# Mutating a minibinder against a HIT family protein

The target was a HIT family protein from Betaproteobacteria.

Target sequence: MRKIMDSCFFCDNIGGTILFNCDLYRIILIDSETDYPGFIRVVLNRHVKEISDLNDKDALSLFKAILESEKIIRDVYNPDKINVASLGNVTPHVHWHIIPRFIYDKHYPNPIWGEVTHPEYIPSKEIIGVKDRLIQQFKNFTI

Starting minibinder: GPEEFVAKVIESFNEKAKKINLEDKKAAFKELSELFEDALAEIAEEFADNERLYKKYTKQMRRAYLKAYNELKAAIKEYKKAQQ

Predicted structure:
Amino acid sequence: MRKIMDSCFFCDNIGGTILFNCDLYRIILIDSETDYPGFIRVVLNRHVKEISDLNDKDALSLFKAILESEKIIRDVYNPDKINVASLGNVTPHVHWHIIPRFIYDKHYPNPIWGEVTHPEYIPSKEIIGVKDRLIQQFKNFTI
Amino acid sequence: GPEEFVAKVIESFNEKAKKINLEDKKAAFKELSELFEDALAEIAEEFADNERLYKKYTKQMRRAYLKAYNELKAAIKEYKKAQQ
């Protein structure tokens, strides 16, 4: 019998659309966040609570993946800013959010989990329409 | 040149945005969004062969949109107040 505190969303689910997968981690597109096109996560495949529980080689591999993912997101979405965050209070399993931000987006300049600043925001069709380019660029993803 | 072209796109966008019907807030912001899409399409067409300028002027257009967003919000507030 599994307790609520013993369950892990990223252990039980892929968590989104796979953009890249290897033994150590996966990079997923969060399609459900329709207000934030290009929202991706870098997710460690093993259930590890903290980054510092990893050996240096694995930790550095994750940071390299985050860096290269950010470069792709910047190229595809041309955002005003990228937010990179590793939280994990709800799901204590190593993962990063990588979120392209636009000065007119729903929460700008707040974090996406903060107060809404632009309640009448409608995502631009041009930003929504670049998903195929994002997927294509991740096909060439190498570390 | 390119700066003059984009200045004209922004000017046209601003003039149309000032004429948005204020009676229905949801419809007004939808119309503003459509004007923004039209302006972005003009920039994409003009700078199809120059990715650097396309990216630069797209960001400039976003600033114009945000300014218009805030102005529309204020205008609707004033319209509603005048109806009281």

Every structure and change in binding described here was predicted by computation, and none was measured.

## Glutamate 37 to histidine, lysine 59 to threonine, arginine 62 to tryptophan

In the starting binder, Glu37 hydrogen-bonded to the target's Ser124 and Lys125, and Lys59 touched target Asn78 and Pro79. Binder Arg62 formed a salt bridge with target Asp80 and lay against Phe102, Ile103 and Tyr104. Replacing all three was predicted to impair binding severely. No reliable complex emerged, so the cause was uncertain, though losing Arg62's charge pairing was a plausible contributor.

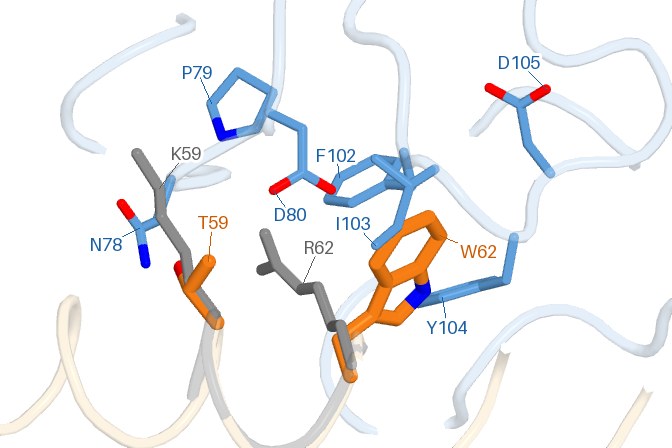
Arginine 62 to tryptophan and lysine 59 to threonine overlaid on the earlier pose near target Asn78, Asp80 and Tyr104, with old side chains gray, new ones orange and target residues blue. In every panel, a dashed line is a polar contact in that particular model; the text goes by what most predictions agree on, which may be fewer bonds.

## Glutamate 51 to arginine, leucine 66 to arginine

The binder's Glu51 sat near two opposite target charges, Arg133 and Asp75, while its Leu66 rested on target Ile103, Tyr104 and His118. Predicted binding was essentially unchanged, and neither mutation was kept. Arg51 paired with Asp75 but approached Arg133, apparently exchanging one charge conflict for another. Arg66 gained a hydrogen bond to the Ile103 backbone but gave up packing against Tyr104 and His118.

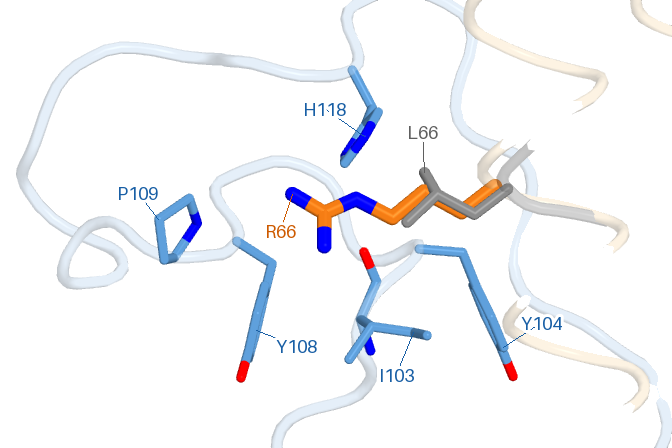
Leucine 66 to arginine, with target Ile103, Tyr104 and His118.

## Glutamate 37 to lysine

Binder Glu37 accepted hydrogen bonds from the target's Ser124 and Lys125 backbone. Reversing its charge was predicted to weaken binding. Lys37 still touched Lys125 but made neither bond, probably because a lysine side chain cannot act as the acceptor this site suits.

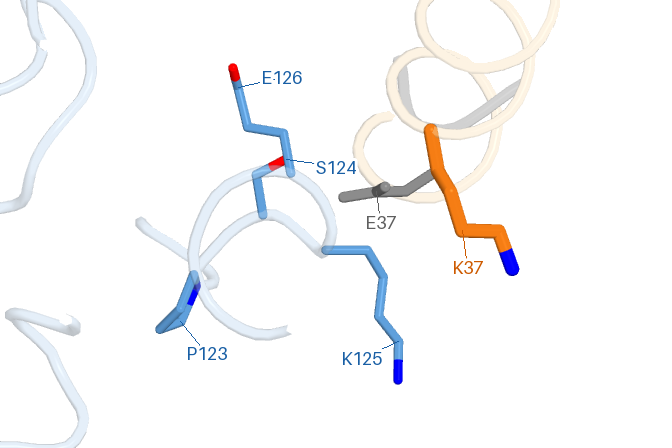
Glutamate 37 to lysine beside target Ser124, Lys125 and Glu126.

## Serine 33 to aspartate

Ser33, on the binder's second helix, lay against target Ile122. Aspartate here was predicted to impair binding. It only grazed target Glu120 and Ile122, and binder Glu37 lost its hydrogen bond to target Ser124. A carboxylate was probably a poor neighbor for both a hydrophobic side chain and another acid.

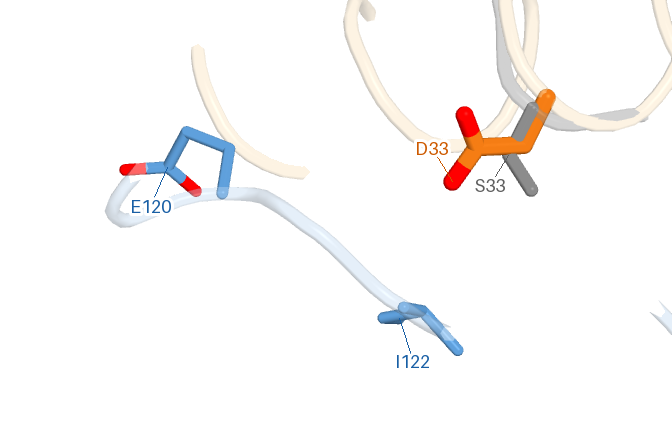
Serine 33 to aspartate near target Glu120 and Ile122.

## Lysine 73 to arginine

Lys73, on the binder's third helix, had no lasting contact with the target. The mutation was predicted to improve binding, making this variant the best design so far. Arg73 lay against target Pro119 and formed a salt bridge with Glu120, which also gained a hydrogen bond from binder Tyr69. Arginine's longer reach and broad, flat tip probably let it engage a loop that lysine had missed.

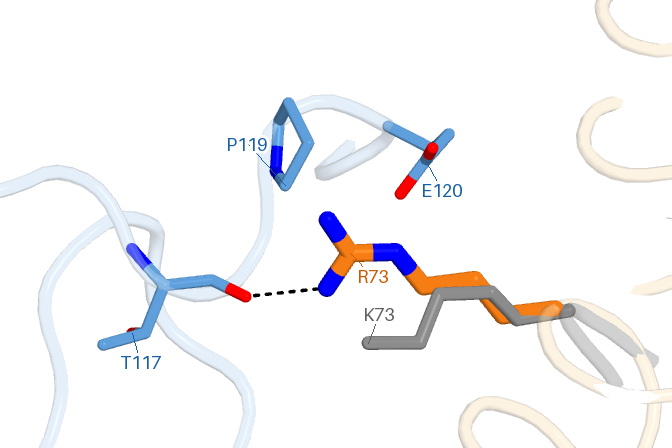
Lysine 73 to arginine, with target Pro119 and Glu120.

## Lysine 30 to arginine, serine 33 to valine

Binder Lys30 only brushed target Ile122, while binder Ser33 sat against it. This pair was predicted to leave binding about level with the best design so far and was set aside. Val33 touched both Ile122 and Ser124 of the target, but binder Glu37 lost its bond to Ser124, and binder Glu51 its salt bridge to target Arg133. Extra packing may have been offset by these polar losses.

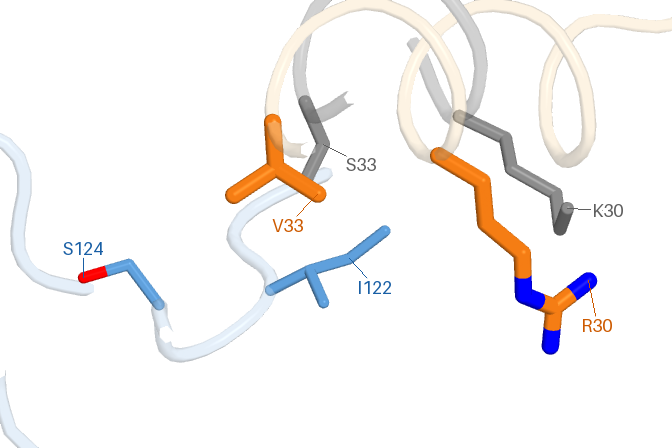
Serine 33 to valine and lysine 30 to arginine near target Ile122 and Ser124.

## Serine 33 to valine, glutamate 37 to aspartate, lysine 55 to arginine

The binder's Ser33 touched target Ile122, its Glu37 bonded to target Ser124 and Lys125, and its Lys55 engaged target Asp75 and Asn78. Together the mutations were predicted to strengthen binding, and all three were carried forward.

Val33 again reached Ser124, but this time the shorter Asp37 kept the hydrogen bond to that serine. Arg55 retained the Asp75 salt bridge and made side-chain hydrogen bonds to the target's Arg74 backbone and Asn78. Added packing and a richer polar network could both have helped, though their shares were not separated.

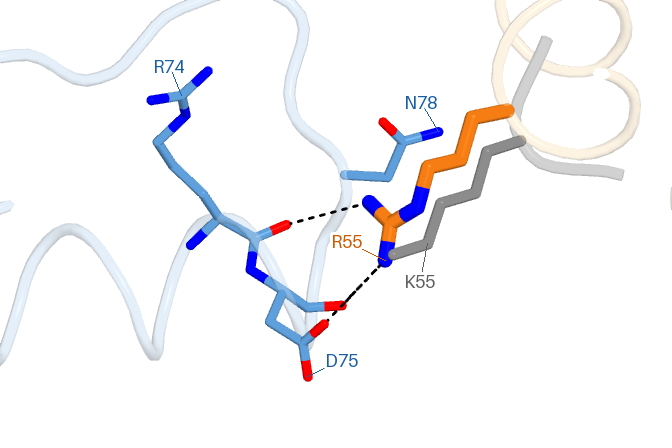
Lysine 55 to arginine among target Arg74, Asp75 and Asn78.

## Lysine 25 to leucine, leucine 40 to glutamine, arginine 63 to lysine

Binder Lys25 had a salt bridge to target Glu120, and binder Leu40 and Arg63 leaned on target Glu126 and Ile103, respectively. This variant was predicted to weaken binding greatly and could not be placed on the target with confidence. Removing the salt bridge or making position 40 polar might have contributed.

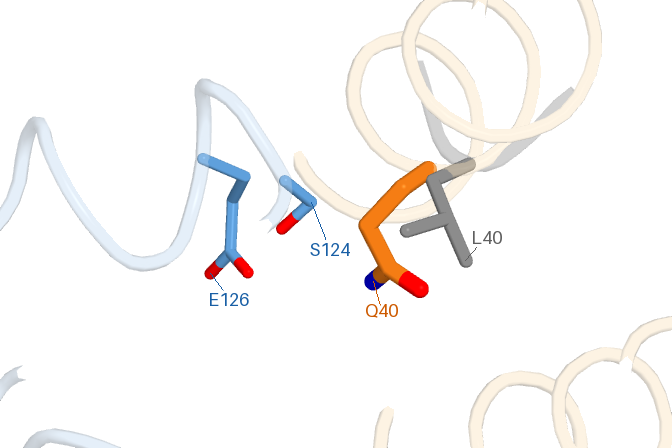
Leucine 40 to glutamine, with target Ser124 and Glu126.

## Phenylalanine 36 to tyrosine, leucine 40 to valine, lysine 59 to glutamate

Binder Phe36 nestled against target Tyr104 and Ser124, and binder Leu40 against target Glu126. The binder's Lys59 only skimmed the target from Asn78 to Asp80. The combination was predicted to impair binding sharply, leaving no trustworthy structure to inspect. Possible causes included a crowded hydroxyl at 36, shorter reach at 40 and a new negative charge near Asp80.

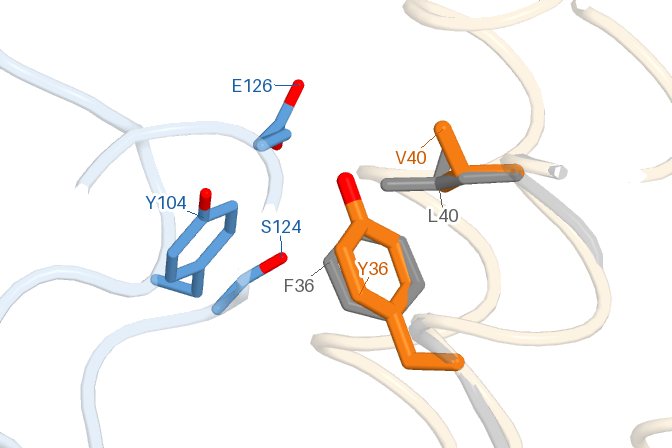
Phenylalanine 36 to tyrosine and leucine 40 to valine superimposed on the earlier pose, with target Tyr104, Ser124 and Glu126.

## Aspartate 37 to glutamate, leucine 40 to phenylalanine, lysine 59 to arginine

The binder's Asp37 bonded to target Ser124 and Lys125, its Leu40 touched target Glu126, and its Lys59 hovered by target Asn78 and Pro79. Enlarging all three was predicted to weaken binding greatly. Although Arg59 hydrogen-bonded to Asn78 and Pro79, Glu37 lost the Ser124 bond, and binder Arg55 lost its bonds to target Arg74 and Asp75. The added bulk may have shifted the binder away from better interactions.

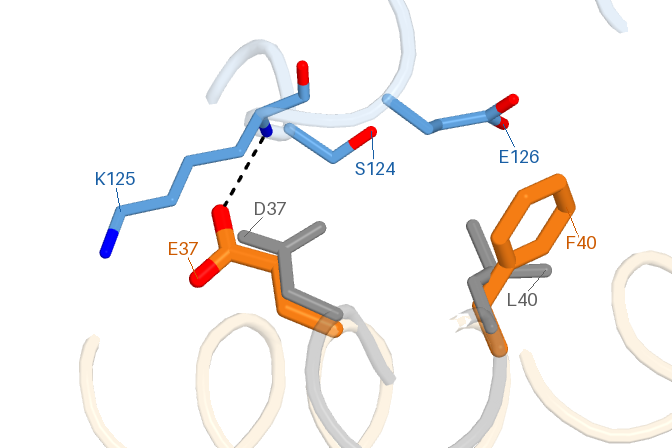
Aspartate 37 to glutamate and leucine 40 to phenylalanine beside target Ser124, Lys125 and Glu126.

## Lysine 30 to arginine, tyrosine 54 to arginine

Binder Lys30 scarcely reached target Ile122, and binder Tyr54 had no persistent target contact at this stage. The two arginines were predicted to improve binding, and both joined the best design so far. Neither made a firm new contact, so the modelled contacts did not explain the gain.

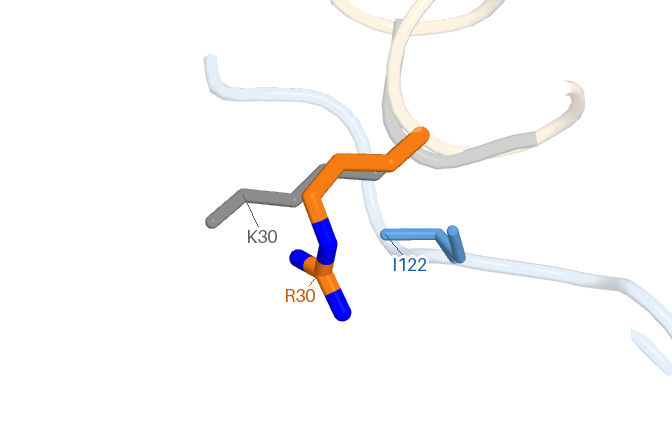
Lysine 30 to arginine near target Ile122.

## Valine 33 to histidine

Binder Val33 fitted against the target's Ile122 and Ser124. On its own, this mutation was predicted to impair binding severely. His33 touched the same residues, but binder Asp37 lost its hydrogen bond to Ser124, suggesting that the ring was too large to fit without disturbing its neighbor one helical turn away.

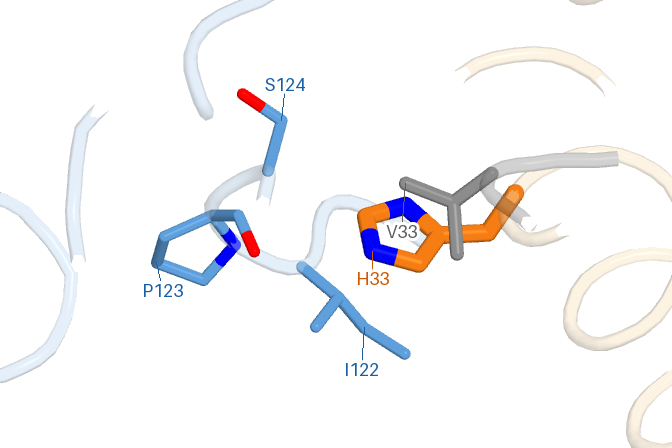
Valine 33 to histidine, with target Ile122, Pro123 and Ser124.

## Aspartate 37 to glutamate, arginine 55 to lysine

Binder Asp37 held target Ser124 and Lys125, while binder Arg55 bonded to target Arg74, Asp75 and Asn78. Restoring the starting residues was predicted to weaken binding. Glu37 lost the Ser124 bond, and Lys55 kept the salt bridge but not the bonds to the Arg74 and Asp75 backbones. At least one of Asp37 and Arg55 therefore appeared to matter, probably through these hydrogen bonds.

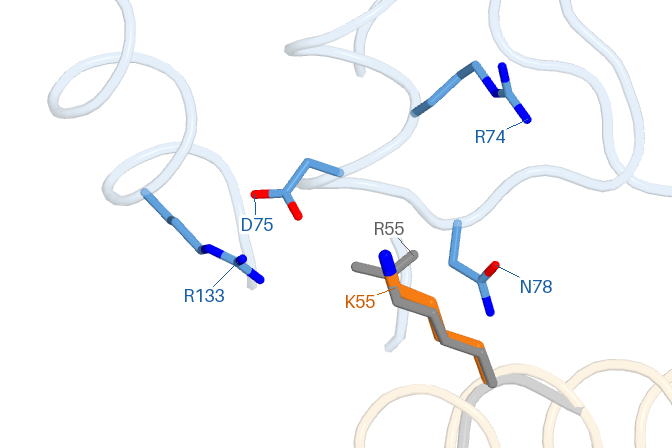
Arginine 55 to lysine, with target Arg74, Asp75, Asn78 and Arg133.

## Arginine 62 to serine

Binder Arg62 formed salt bridges with the target's Asp80 and Glu126, bonded to its Asn78 backbone, and lay across its Phe102, Ile103 and Tyr104. Serine was predicted to weaken binding drastically. Of those contacts, only the one with Tyr104 survived, and gains elsewhere did not compensate. Arginine probably served as an anchor by supplying charge pairing and packing at once.

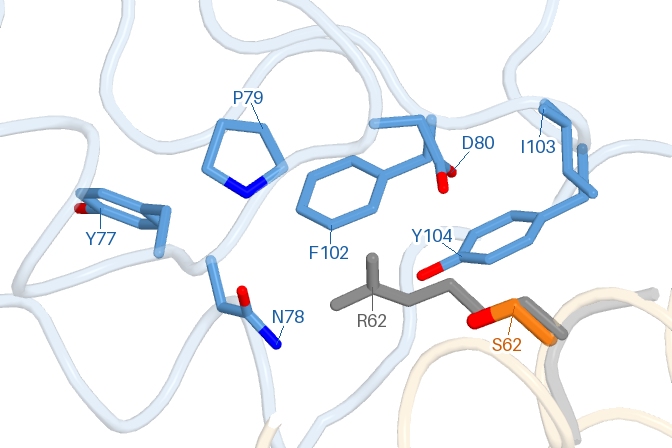
Arginine 62 to serine among target Asn78, Asp80, Phe102, Ile103 and Tyr104.

## Phenylalanine 29 to valine, arginine 63 to methionine, tyrosine 69 to arginine

The binder's Phe29 rested on target Glu120 and its Arg63 on target Ile103. Its Tyr69 covered target His118 and hydrogen-bonded to Glu120. These mutations were predicted to impair binding heavily. Val29 and Met63 kept the old partners, but Arg69 left Glu120 to bond with target Tyr104 and His118, and packing around target Ser124 thinned. The looser hold on Glu120 was one possible cause, though no mutation was tested alone.

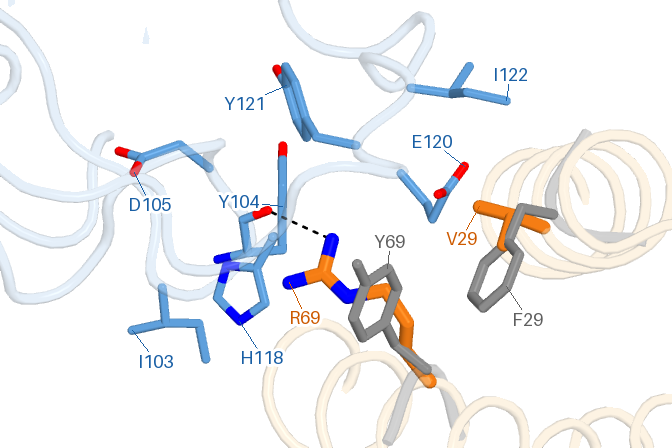
Tyrosine 69 to arginine and phenylalanine 29 to valine, with target Tyr104, His118, Glu120 and Ile122.

## Valine 33 to glycine, arginine 55 to lysine

Binder Val33 covered target Ile122 and Ser124, and binder Arg55 engaged target Arg74, Asp75 and Asn78. Changing both was predicted to weaken binding greatly. Gly33 made no lasting contact, and Lys55 merely leaned on Asn78. The variant probably suffered from loosening two sites together, and glycine also tends to destabilize helices.

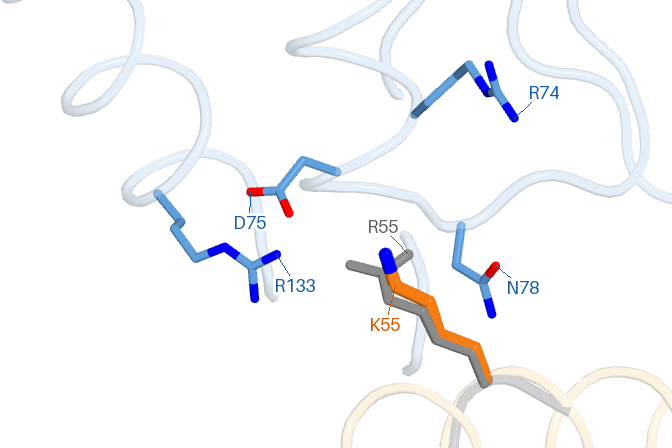
Arginine 55 to lysine near target Arg74, Asp75 and Asn78.

## Arginine 55 to alanine

Binder Arg55 combined a salt bridge to target Asp75 with hydrogen bonds to target Arg74, Asp75 and Asn78. Trimming it to alanine was predicted to impair binding, though less than the mutation of arginine 62 to serine. Ala55 only grazed Asn78, suggesting that the lost network had been worth more than any repulsion from nearby target Arg133.

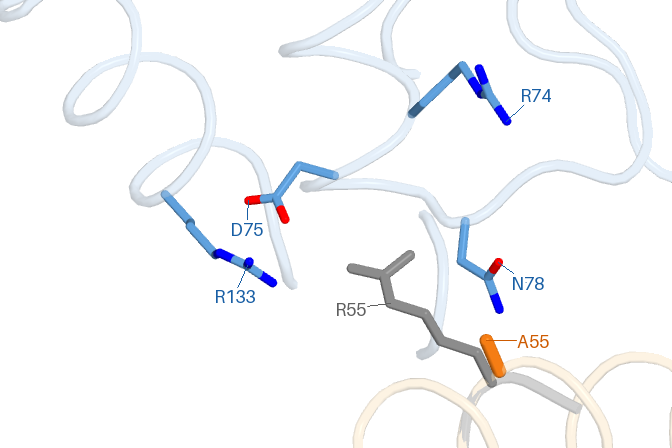
Arginine 55 to alanine, with target Arg74, Asp75, Asn78 and Arg133.

## Phenylalanine 29 to histidine, lysine 59 to tryptophan, arginine 63 to leucine

Binder Phe29 and Arg63 touched target Glu120 and Ile103, respectively, and binder Lys59 now bonded to the target's Pro79 backbone. The variant was predicted to weaken binding sharply. His29 and Leu63 kept those partners, while Trp59 made only glancing contact. The lost bond and the removal of two positive charges facing a partly acidic surface may have contributed, but the contacts offered an incomplete explanation.

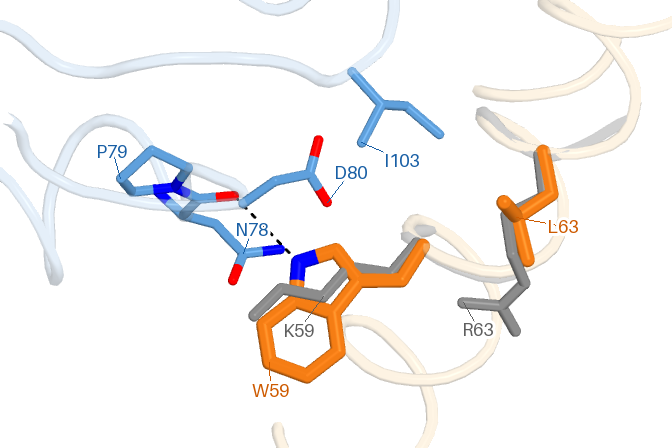
Lysine 59 to tryptophan and arginine 63 to leucine near target Asn78, Pro79, Asp80 and Ile103.

## The final design and what the predictions favor

The best design overall carried lysine 30 to arginine, serine 33 to valine, glutamate 37 to aspartate, tyrosine 54 to arginine, lysine 55 to arginine and lysine 73 to arginine. Together these were predicted to strengthen binding greatly over the start, with a confidently modelled interface.

Final sequence: GPEEFVAKVIESFNEKAKKINLEDKKAAFRELVELFDDALAEIAEEFADNERLRRKYTKQMRRAYLKAYNELRAAIKEYKKAQQ

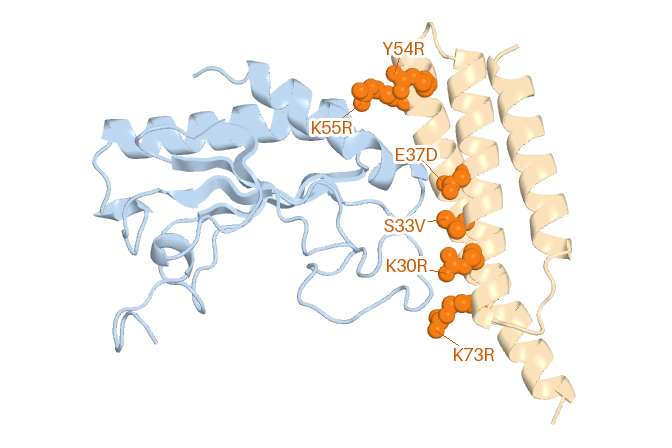
The final complex, with the target pale blue, the binder pale orange and side chains that differ from the start as orange spheres.

On the binder's third helix, the predictions favor arginines that pair with target acids while also packing or bonding to backbone: Arg62 with Asp80 and Glu126, Arg55 with Asp75, and Arg73 with Glu120. Arginine is not favored everywhere, since adding it at binder positions 51 and 66 together brought no predicted gain, and the benefit of the pair at 30 and 54 went unexplained.

On the second helix, they favor a compact, uncharged residue at 33 against target Ile122 and a short acceptor at 37 for target Ser124 and the Lys125 backbone, with valine and aspartate the preferred pair. They also support keeping binder Lys25, Phe29 and Tyr69 around target Glu120, and binder Phe36 and Leu40 for packing, although these were changed only alongside other residues.

The predictions argue against aspartate or histidine at binder position 33, and probably glycine too. They also disfavor lysine at 37 and a short side chain at 55 or, especially, 62.